Changes to a nanobody against a UbiC transcription regulator-associated domain-containing protein

The target, from Pseudonocardiaceae, has this sequence: MYARLEESGRRVASFAEKVGSRMPTPEEASRLQLGQGVTVLTVARVAYAQDGTPLEVNDMVLPADRCELTYEWTAD

The starting nanobody, numbered sequentially along its chain, is: QVQLVESGGGLVQAGGSLRLSCAASGSDDDYLFQGWYRQAPGKQRELVAAILIDGTTNYADSVKGRFTLSRDNAKNTVYLQMNSLKPEDTAVYYCNVYDYRMYWGQGTQVTVSS

Modelled complex:
């Protein structure tokens, strides 16, 4: 679920993200058409302005048997 | 699930002070952010103060220097100390938490009379 917390066109300066896993609720299992024993990945992300103001949030529930998260970054 | 219970609102004269409390109950105290929003009649809900995941505190410009947000981790409770209150601070104040989803309290009315 995406939500904007501030109306201005303020620039995103940083993100914070929380990733977890759990068994789905019955509603989630039905909506996502999950098989028995299939877990979900939970992803919650907030975008911050440079002064730390939360600008927007996005939280997702993903089927763990069909979705993966990939991250790339430079070590220098 | 996170449940939020606010207290401390009321009627106060301009220049006065109030302290709001928000007790959080649930399985997790590592929130992405936790704090207070407010909504005045006919206006959009706006951020007042939040404690972020890194422990820093952010305030709306309109309340900086007058409001102080603090947290008692042992009680999983945040406090908003509101000093030098102005009539424009009149609003319903909502405690909120962002963890794996957004959680809101039921709101507490703050009314500042001139």
């Amino acid at each position: 679920m995406y939500a904007r917390l501030e109306e201005s066109g303020r620039r995103v300066a940083s993100f914070a993200e929380k990733v977890g896993s759990r068994m789905p609720t019955p509603e989630e299992a039905s909506r996502l058409q999950l098989g028995q024993g299939v877990t979900v990945l939970t992803v919650a992300r907030v975008a911050y302005a440079q002064d730390g103001t939360p600008l927007e949030v996005n939280d997702m529930v993903l089927p763990a048997d069909r979705c993966e998260l990939t991250y790339e970054w430079t070590a220098d | 699930q996170v449940q939020l219970v606010e207290s401390g609102g009321g009627l106060v004269q301009a220049g006065g002070s109030l302290r709001l409390s928000c007790a959080a109950s649930g399985s997790d105290d590592d929130y992405l952010f936790q704090g207070w929003y407010r909504q005045a009649p006919g206006k959009q809900r706006e951020l007042v103060a939040a404690i972020l995941i890194d422990g820093t505190t952010n305030y709306a410009d309109s309340v900086k220097g007058r409001f102080t947000l603090s947290r008692d981790n042992a009680k999983n409770t945040v406090y908003l100390q509101m000093n030098s209150l102005k009539p424009e601070d009149t609003a319903v104040y909502y405690c909120n938490v962002y963890d794996y989803r957004m959680y809101w309290g039921q709101g507490t009315q703050v009314t500042v009379s001139s």

Every structure and binding outcome here is a computational prediction, with no assay behind it.

Candidate 1. We begin with Y98M in the binder's CDR3. Tyr98 lies against target Ala44, Val46, Val57 and Asp59, and hydrogen-bonds to the backbone of Arg45 and Asn58. Predicted binding is greatly reduced relative to the starting design, our baseline. No reliable pose emerges, perhaps because methionine supplies neither the ring nor its hydroxyl.

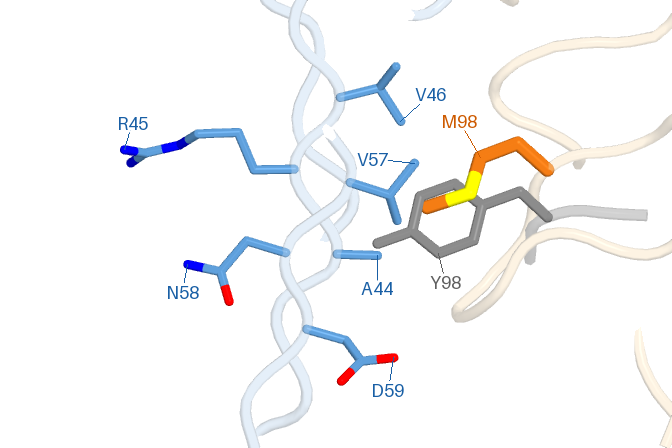
Y98M is shown near target Ala44, Val46, Val57 and Asp59, with the old side chain gray, the new one orange and target residues blue. Throughout, dashed lines are the polar contacts of just the one model drawn; the description keeps to bonds found in a majority of the models.

Candidate 2. Next comes L52D+Y100F. In CDR2, Leu52 touches target Tyr48 and Gly52; in CDR3, Tyr100 touches target Lys18, Gly20 and Thr42. The modelled interface deteriorates sharply, leaving the binder's placement uncertain. Burying a charge against target Tyr48 may be costly, though either change could be responsible.

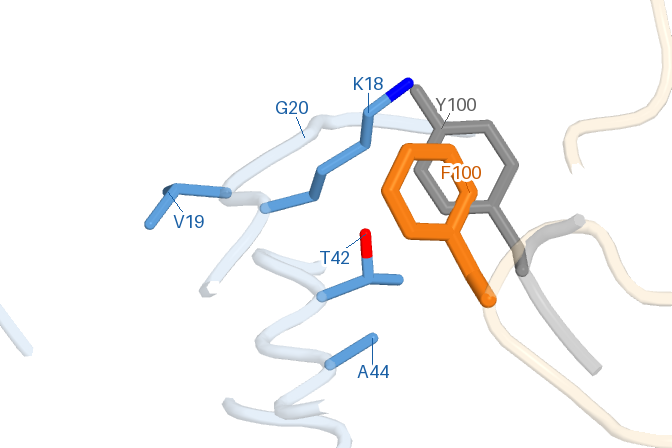
Y100F is shown beside target Lys18, Gly20 and Thr42.

Candidate 3. D29S alters a CDR1 aspartate with no lasting target contact. Predicted binding is essentially unchanged, and the baseline stays. Serine finds no steady partner either, which probably explains the indifference.

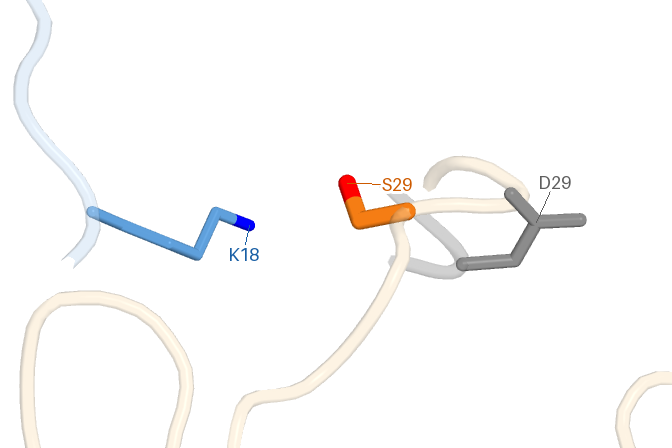
D29S is shown with target Lys18.

Candidate 4. Now take F33L+Y98L. Phe33, in CDR1, rests on target Leu5, Val46, Pro54 and Val57, sharing both valines with the binder's Tyr98. Predicted binding falls steeply, and the pose is unresolved. Two leucines may be too small to cover this hydrophobic patch.

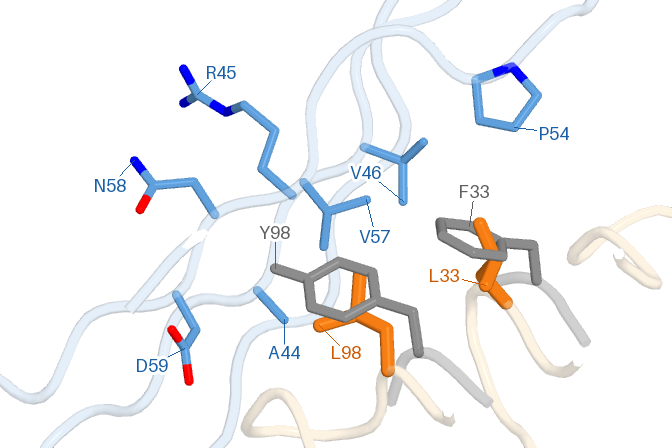
F33L+Y98L is shown against target Ala44, Val46, Pro54 and Val57.

Candidate 5. Y100F+M102I changes the tyrosine beside target Lys18 and Thr42, and a CDR3 methionine touching target Leu5 and Val57. The modelled interface deteriorates. With no dependable pose, we cannot separate the lost hydroxyl from the stiffer, beta-branched shape of isoleucine.

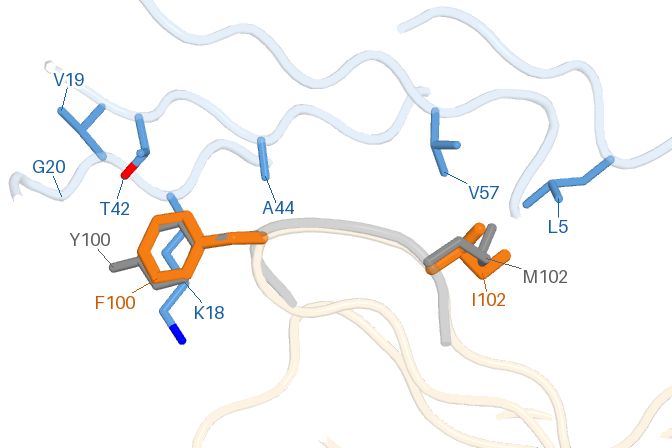
Y100F+M102I is shown with target Leu5, Lys18, Thr42 and Val57.

Candidate 6. D30S replaces a CDR1 aspartate that makes a backbone hydrogen bond with target Lys18. Predicted binding holds about level, and the change is not kept. Ser30 makes the same bond, so the side chain seems to matter little.

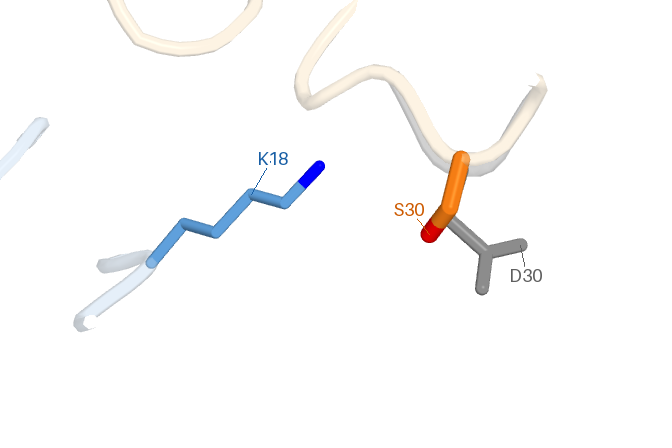
D30S is shown beside target Lys18.

Candidate 7. Consider L32F+F33L+Y98D. Leu32, in CDR1, nestles among target Ala16, Lys18, Ala44 and Val46, with a backbone hydrogen bond to Tyr48; the binder's Phe33 and Tyr98 cover target Val46 and Val57. The modelled interface deteriorates severely, and no convincing arrangement appears. Crowding at 32, lost bulk at 33 and a charge facing valines are all plausible causes.

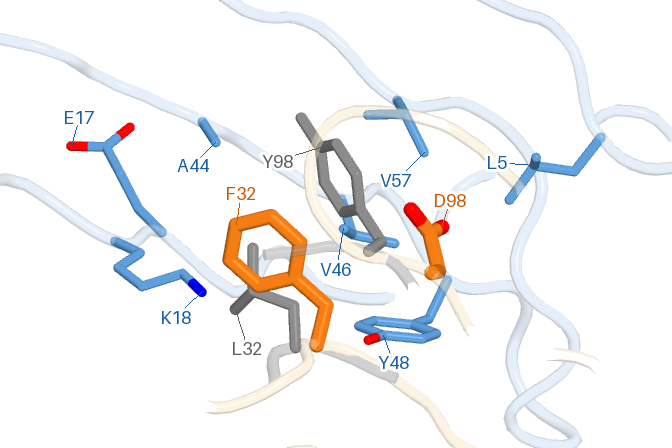
L32F+Y98D is shown among target Lys18, Ala44, Val46, Tyr48 and Val57.

Candidate 8. Y98L+D99A replaces the tyrosine lying across the target's strands and its neighbour Asp99, which forms a salt bridge with target Lys18. Predicted binding is much reduced. The new contacts are uncertain, but neither replacement can make the old polar bonds, a likely cost.

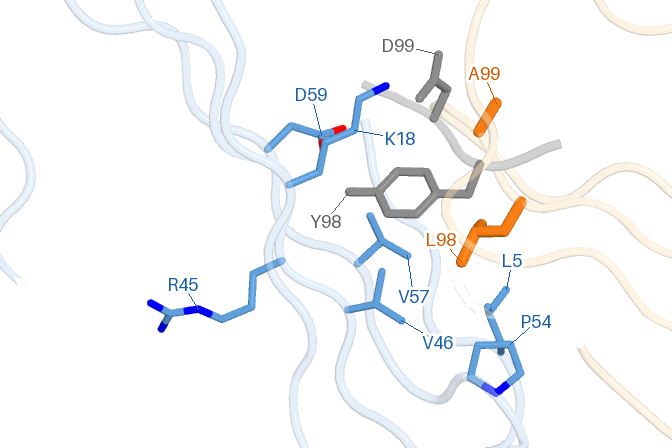
Y98L+D99A is shown with target Lys18, Val46, Val57 and Asp59.

Candidate 9. D28N neutralizes a CDR1 aspartate that also pairs with target Lys18. Predicted binding is about the same, so the baseline stands. Asn28 only grazes the lysine, while binder Gln44 gains a hydrogen bond to target Glu7. This salt bridge may be dispensable, or its loss offset.

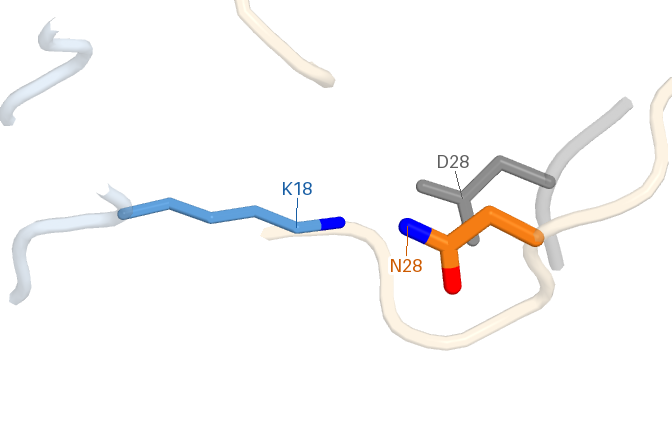
D28N is shown near target Lys18.

Candidate 10. L52F+Y100F changes the leucine on target Tyr48 and Gly52, and the tyrosine on target Lys18, Gly20 and Thr42. We see a large drop in predicted binding, without a trustworthy pose. A ring may not fit at 52, although Y100F could contribute as well.

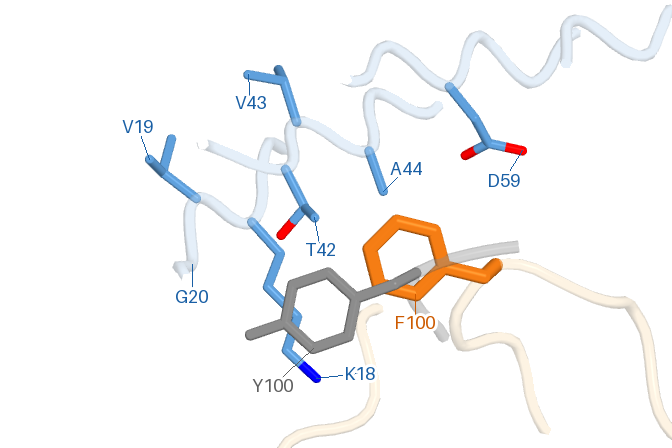
Y100F is shown near target Lys18, Gly20, Thr42 and Ala44.

Candidate 11. D28I returns to the aspartate paired with target Lys18. The modelled interface deteriorates greatly, and the binder cannot be placed reliably. Since asparagine is tolerated, charge loss alone is an unlikely explanation; a branched, hydrophobic residue may disturb the loop.

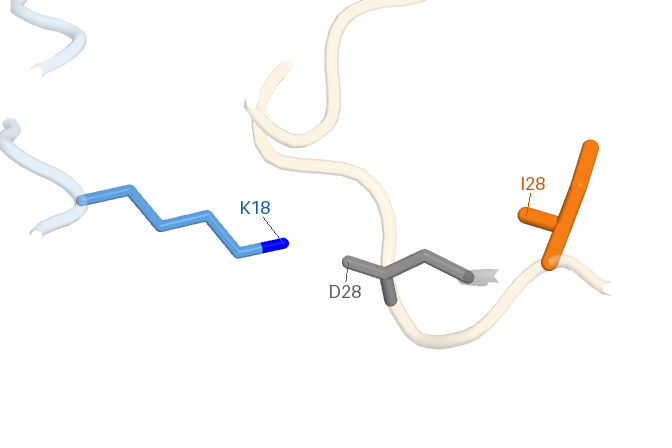
D28I, laid onto the baseline's pose, is shown with target Lys18.

Candidate 12. Now consider T56R+N58S+Y98M. In CDR2, Thr56 has no steady partner, while Asn58 touches target Gly52 and hydrogen-bonds to target Thr53 and the Asp51 backbone. Tyr98 covers target Ala44, Val46, Val57 and Asp59. Predicted binding is improved, and this becomes the baseline. Arg56 brushes target Ser14, Gln50 and Gly52, Ser58 keeps the Thr53 bond, and Met98 sits on target Ala44, Val46 and Val57. Binder Phe33 also reaches target Tyr48. Because Y98M alone is so damaging, the CDR2 changes apparently compensate, perhaps by letting the binder settle differently.

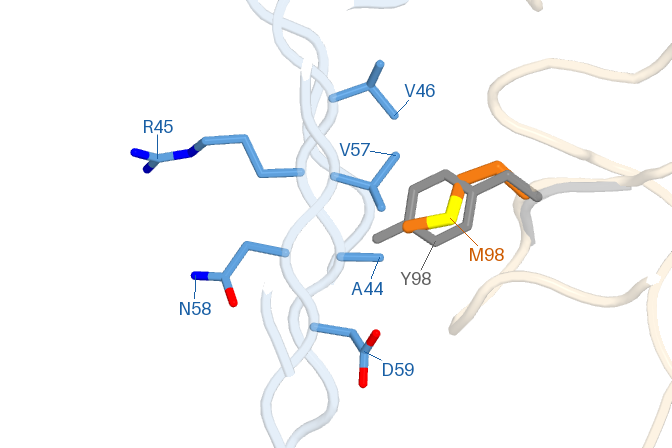
Y98M is shown against target Ala44, Val46, Val57 and Asp59.

Candidate 13. F33L+M98L changes the ring spanning target Leu5, Val46, Tyr48, Pro54 and Val57, and the methionine on Ala44 and both valines. Predicted binding is sharply reduced. Leu33 retains only Pro54, Leu98 loses Val46, and binder Ser58 loses its hydrogen bond. Despite some new packing elsewhere, uncovering Val46 probably hurts, as may binder Lys64 approaching the similarly charged target Arg10.

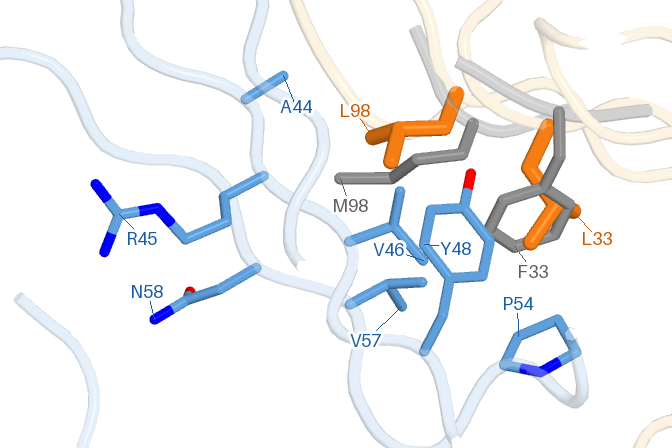
F33L+M98L is shown with target Ala44, Val46, Tyr48, Pro54 and Val57.

Candidate 14. Y31F+Y100D replaces two tyrosines: Tyr31 in CDR1 has no stable contact, and Tyr100 now rests only on target Lys18. The modelled interface improves, and both changes carry forward. Asp100 forms a salt bridge with target Arg22 and touches Thr42, while Phe31 remains without a partner. Binder Asp29 and Ala50 gain contacts with target Lys18 and Pro54, respectively. The new charge pair is a plausible reason, though neither change is tested alone.

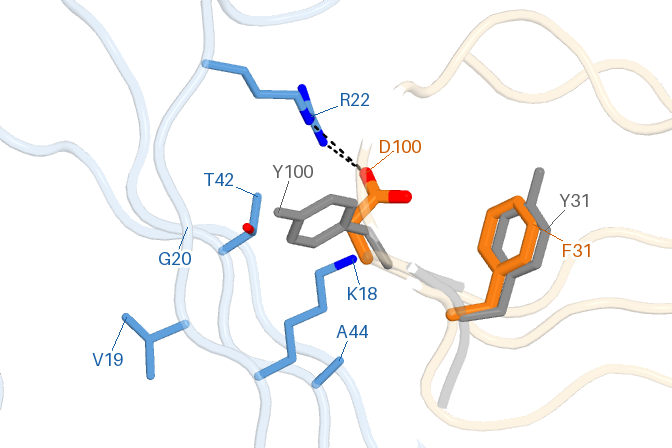
Y31F+Y100D is shown with target Lys18, Arg22 and Thr42.

Candidate 15. D30S comes up on this baseline, where Asp30 still has its backbone bond with target Lys18. Predicted binding hardly moves, and Asp30 stays. Serine preserves the bond, again suggesting that the main chain does the work.

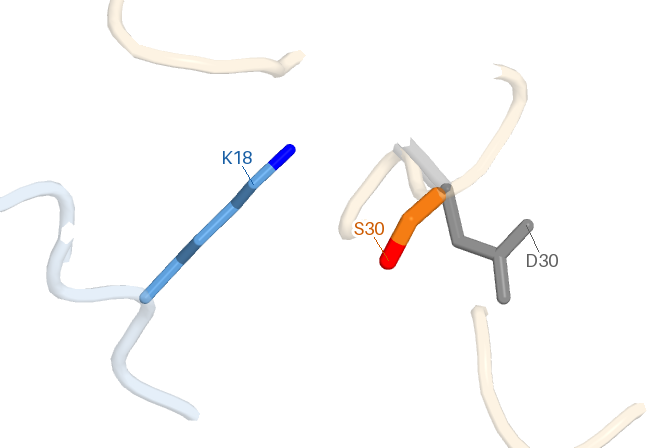
D30S is shown next to target Lys18.

Candidate 16. L52N+D99S+D100T changes the leucine on target Tyr48 and Gly52, and the aspartates paired with target Lys18 and Arg22. Predicted binding is reduced. Asn52 keeps only Tyr48, Ser99 hydrogen-bonds to Lys18, and Thr100 makes just glancing contacts. Binder Phe33 loses target Tyr48, although Arg56 and Ser58 gain contacts. Those gains probably cannot repay two lost salt bridges.

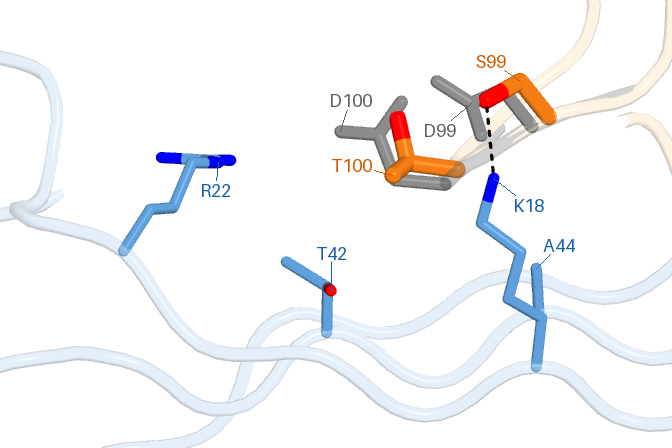
D99S+D100T is shown near target Lys18, Arg22, Thr42 and Ala44.

Candidate 17. M102L replaces the methionine against target Leu5 and Val57. The modelled interface improves, giving us a new baseline. Leu102 touches only Val57, so the contacts do not explain the gain; leucine's lower flexibility may help.

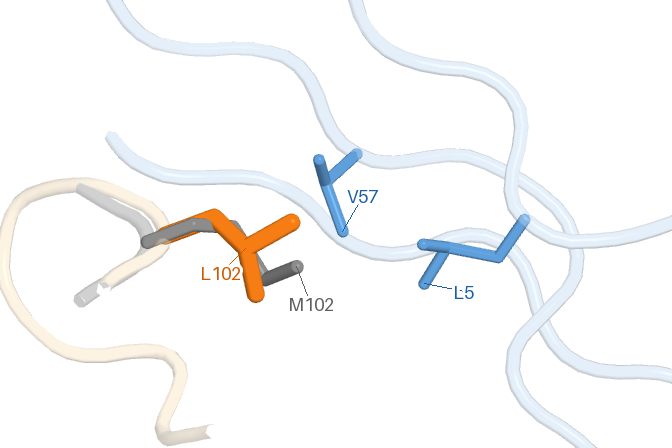
M102L is shown with target Leu5 and Val57.

Candidate 18. F33Q+D100S changes the ring on target Leu5, Val46, Tyr48, Pro54 and Val57, and the aspartate at target Arg22 and Thr42. Predicted binding drops heavily, and the baseline stays. No credible pose remains, plausibly because hydrophobic packing and a salt bridge are given up together.

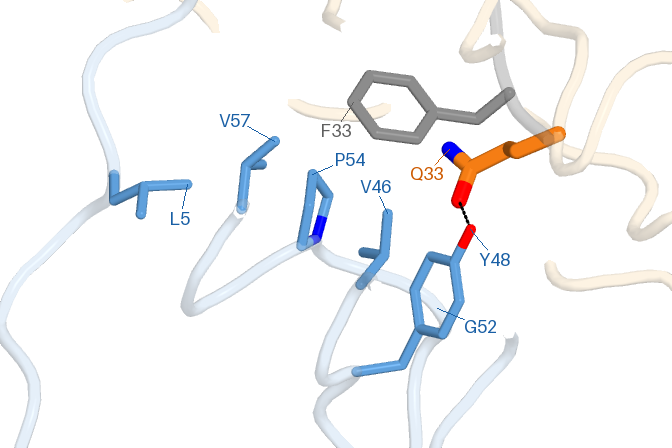
F33Q is shown among target Leu5, Val46, Tyr48, Pro54 and Val57.

The best design overall is candidate 17, carrying Y31F+T56R+N58S+Y98M+Y100D+M102L. Its interface is confidently modelled, and predicted binding is greatly improved over the start. Its sequence is: QVQLVESGGGLVQAGGSLRLSCAASGSDDDFLFQGWYRQAPGKQRELVAAILIDGRTSYADSVKGRFTLSRDNAKNTVYLQMNSLKPEDTAVYYCNVMDDRLYWGQGTQVTVSS

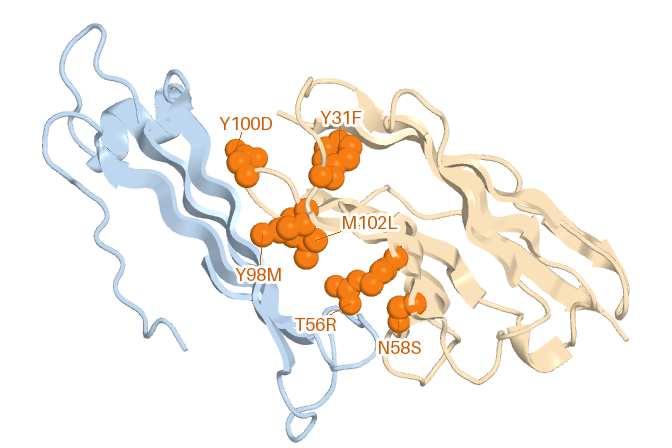
The whole final complex is shown with the target pale blue, the binder pale orange and side chains that differ from the start as orange spheres.

So what does this target want? The predictions favor hydrophobic cover for its strand residues Ala44, Val46, Tyr48 and Val57, supplied by binder Leu32, Phe33, Leu52, Met98 and Leu102. Position 33 appears to need its ring, and methionine at 98 is favored only alongside the CDR2 changes. Around that core, the predictions favor aspartates at 99 and 100 facing target Lys18 and Arg22, and a small hydrogen-bonding residue at 58 facing target Thr53.

They argue against isoleucine at binder position 28, leucine or aspartate at 98, replacing Phe33 or Leu52, and removing the CDR3 aspartates. Apart from the first, those warnings rest on combined changes, so the cost of each one remains an inference.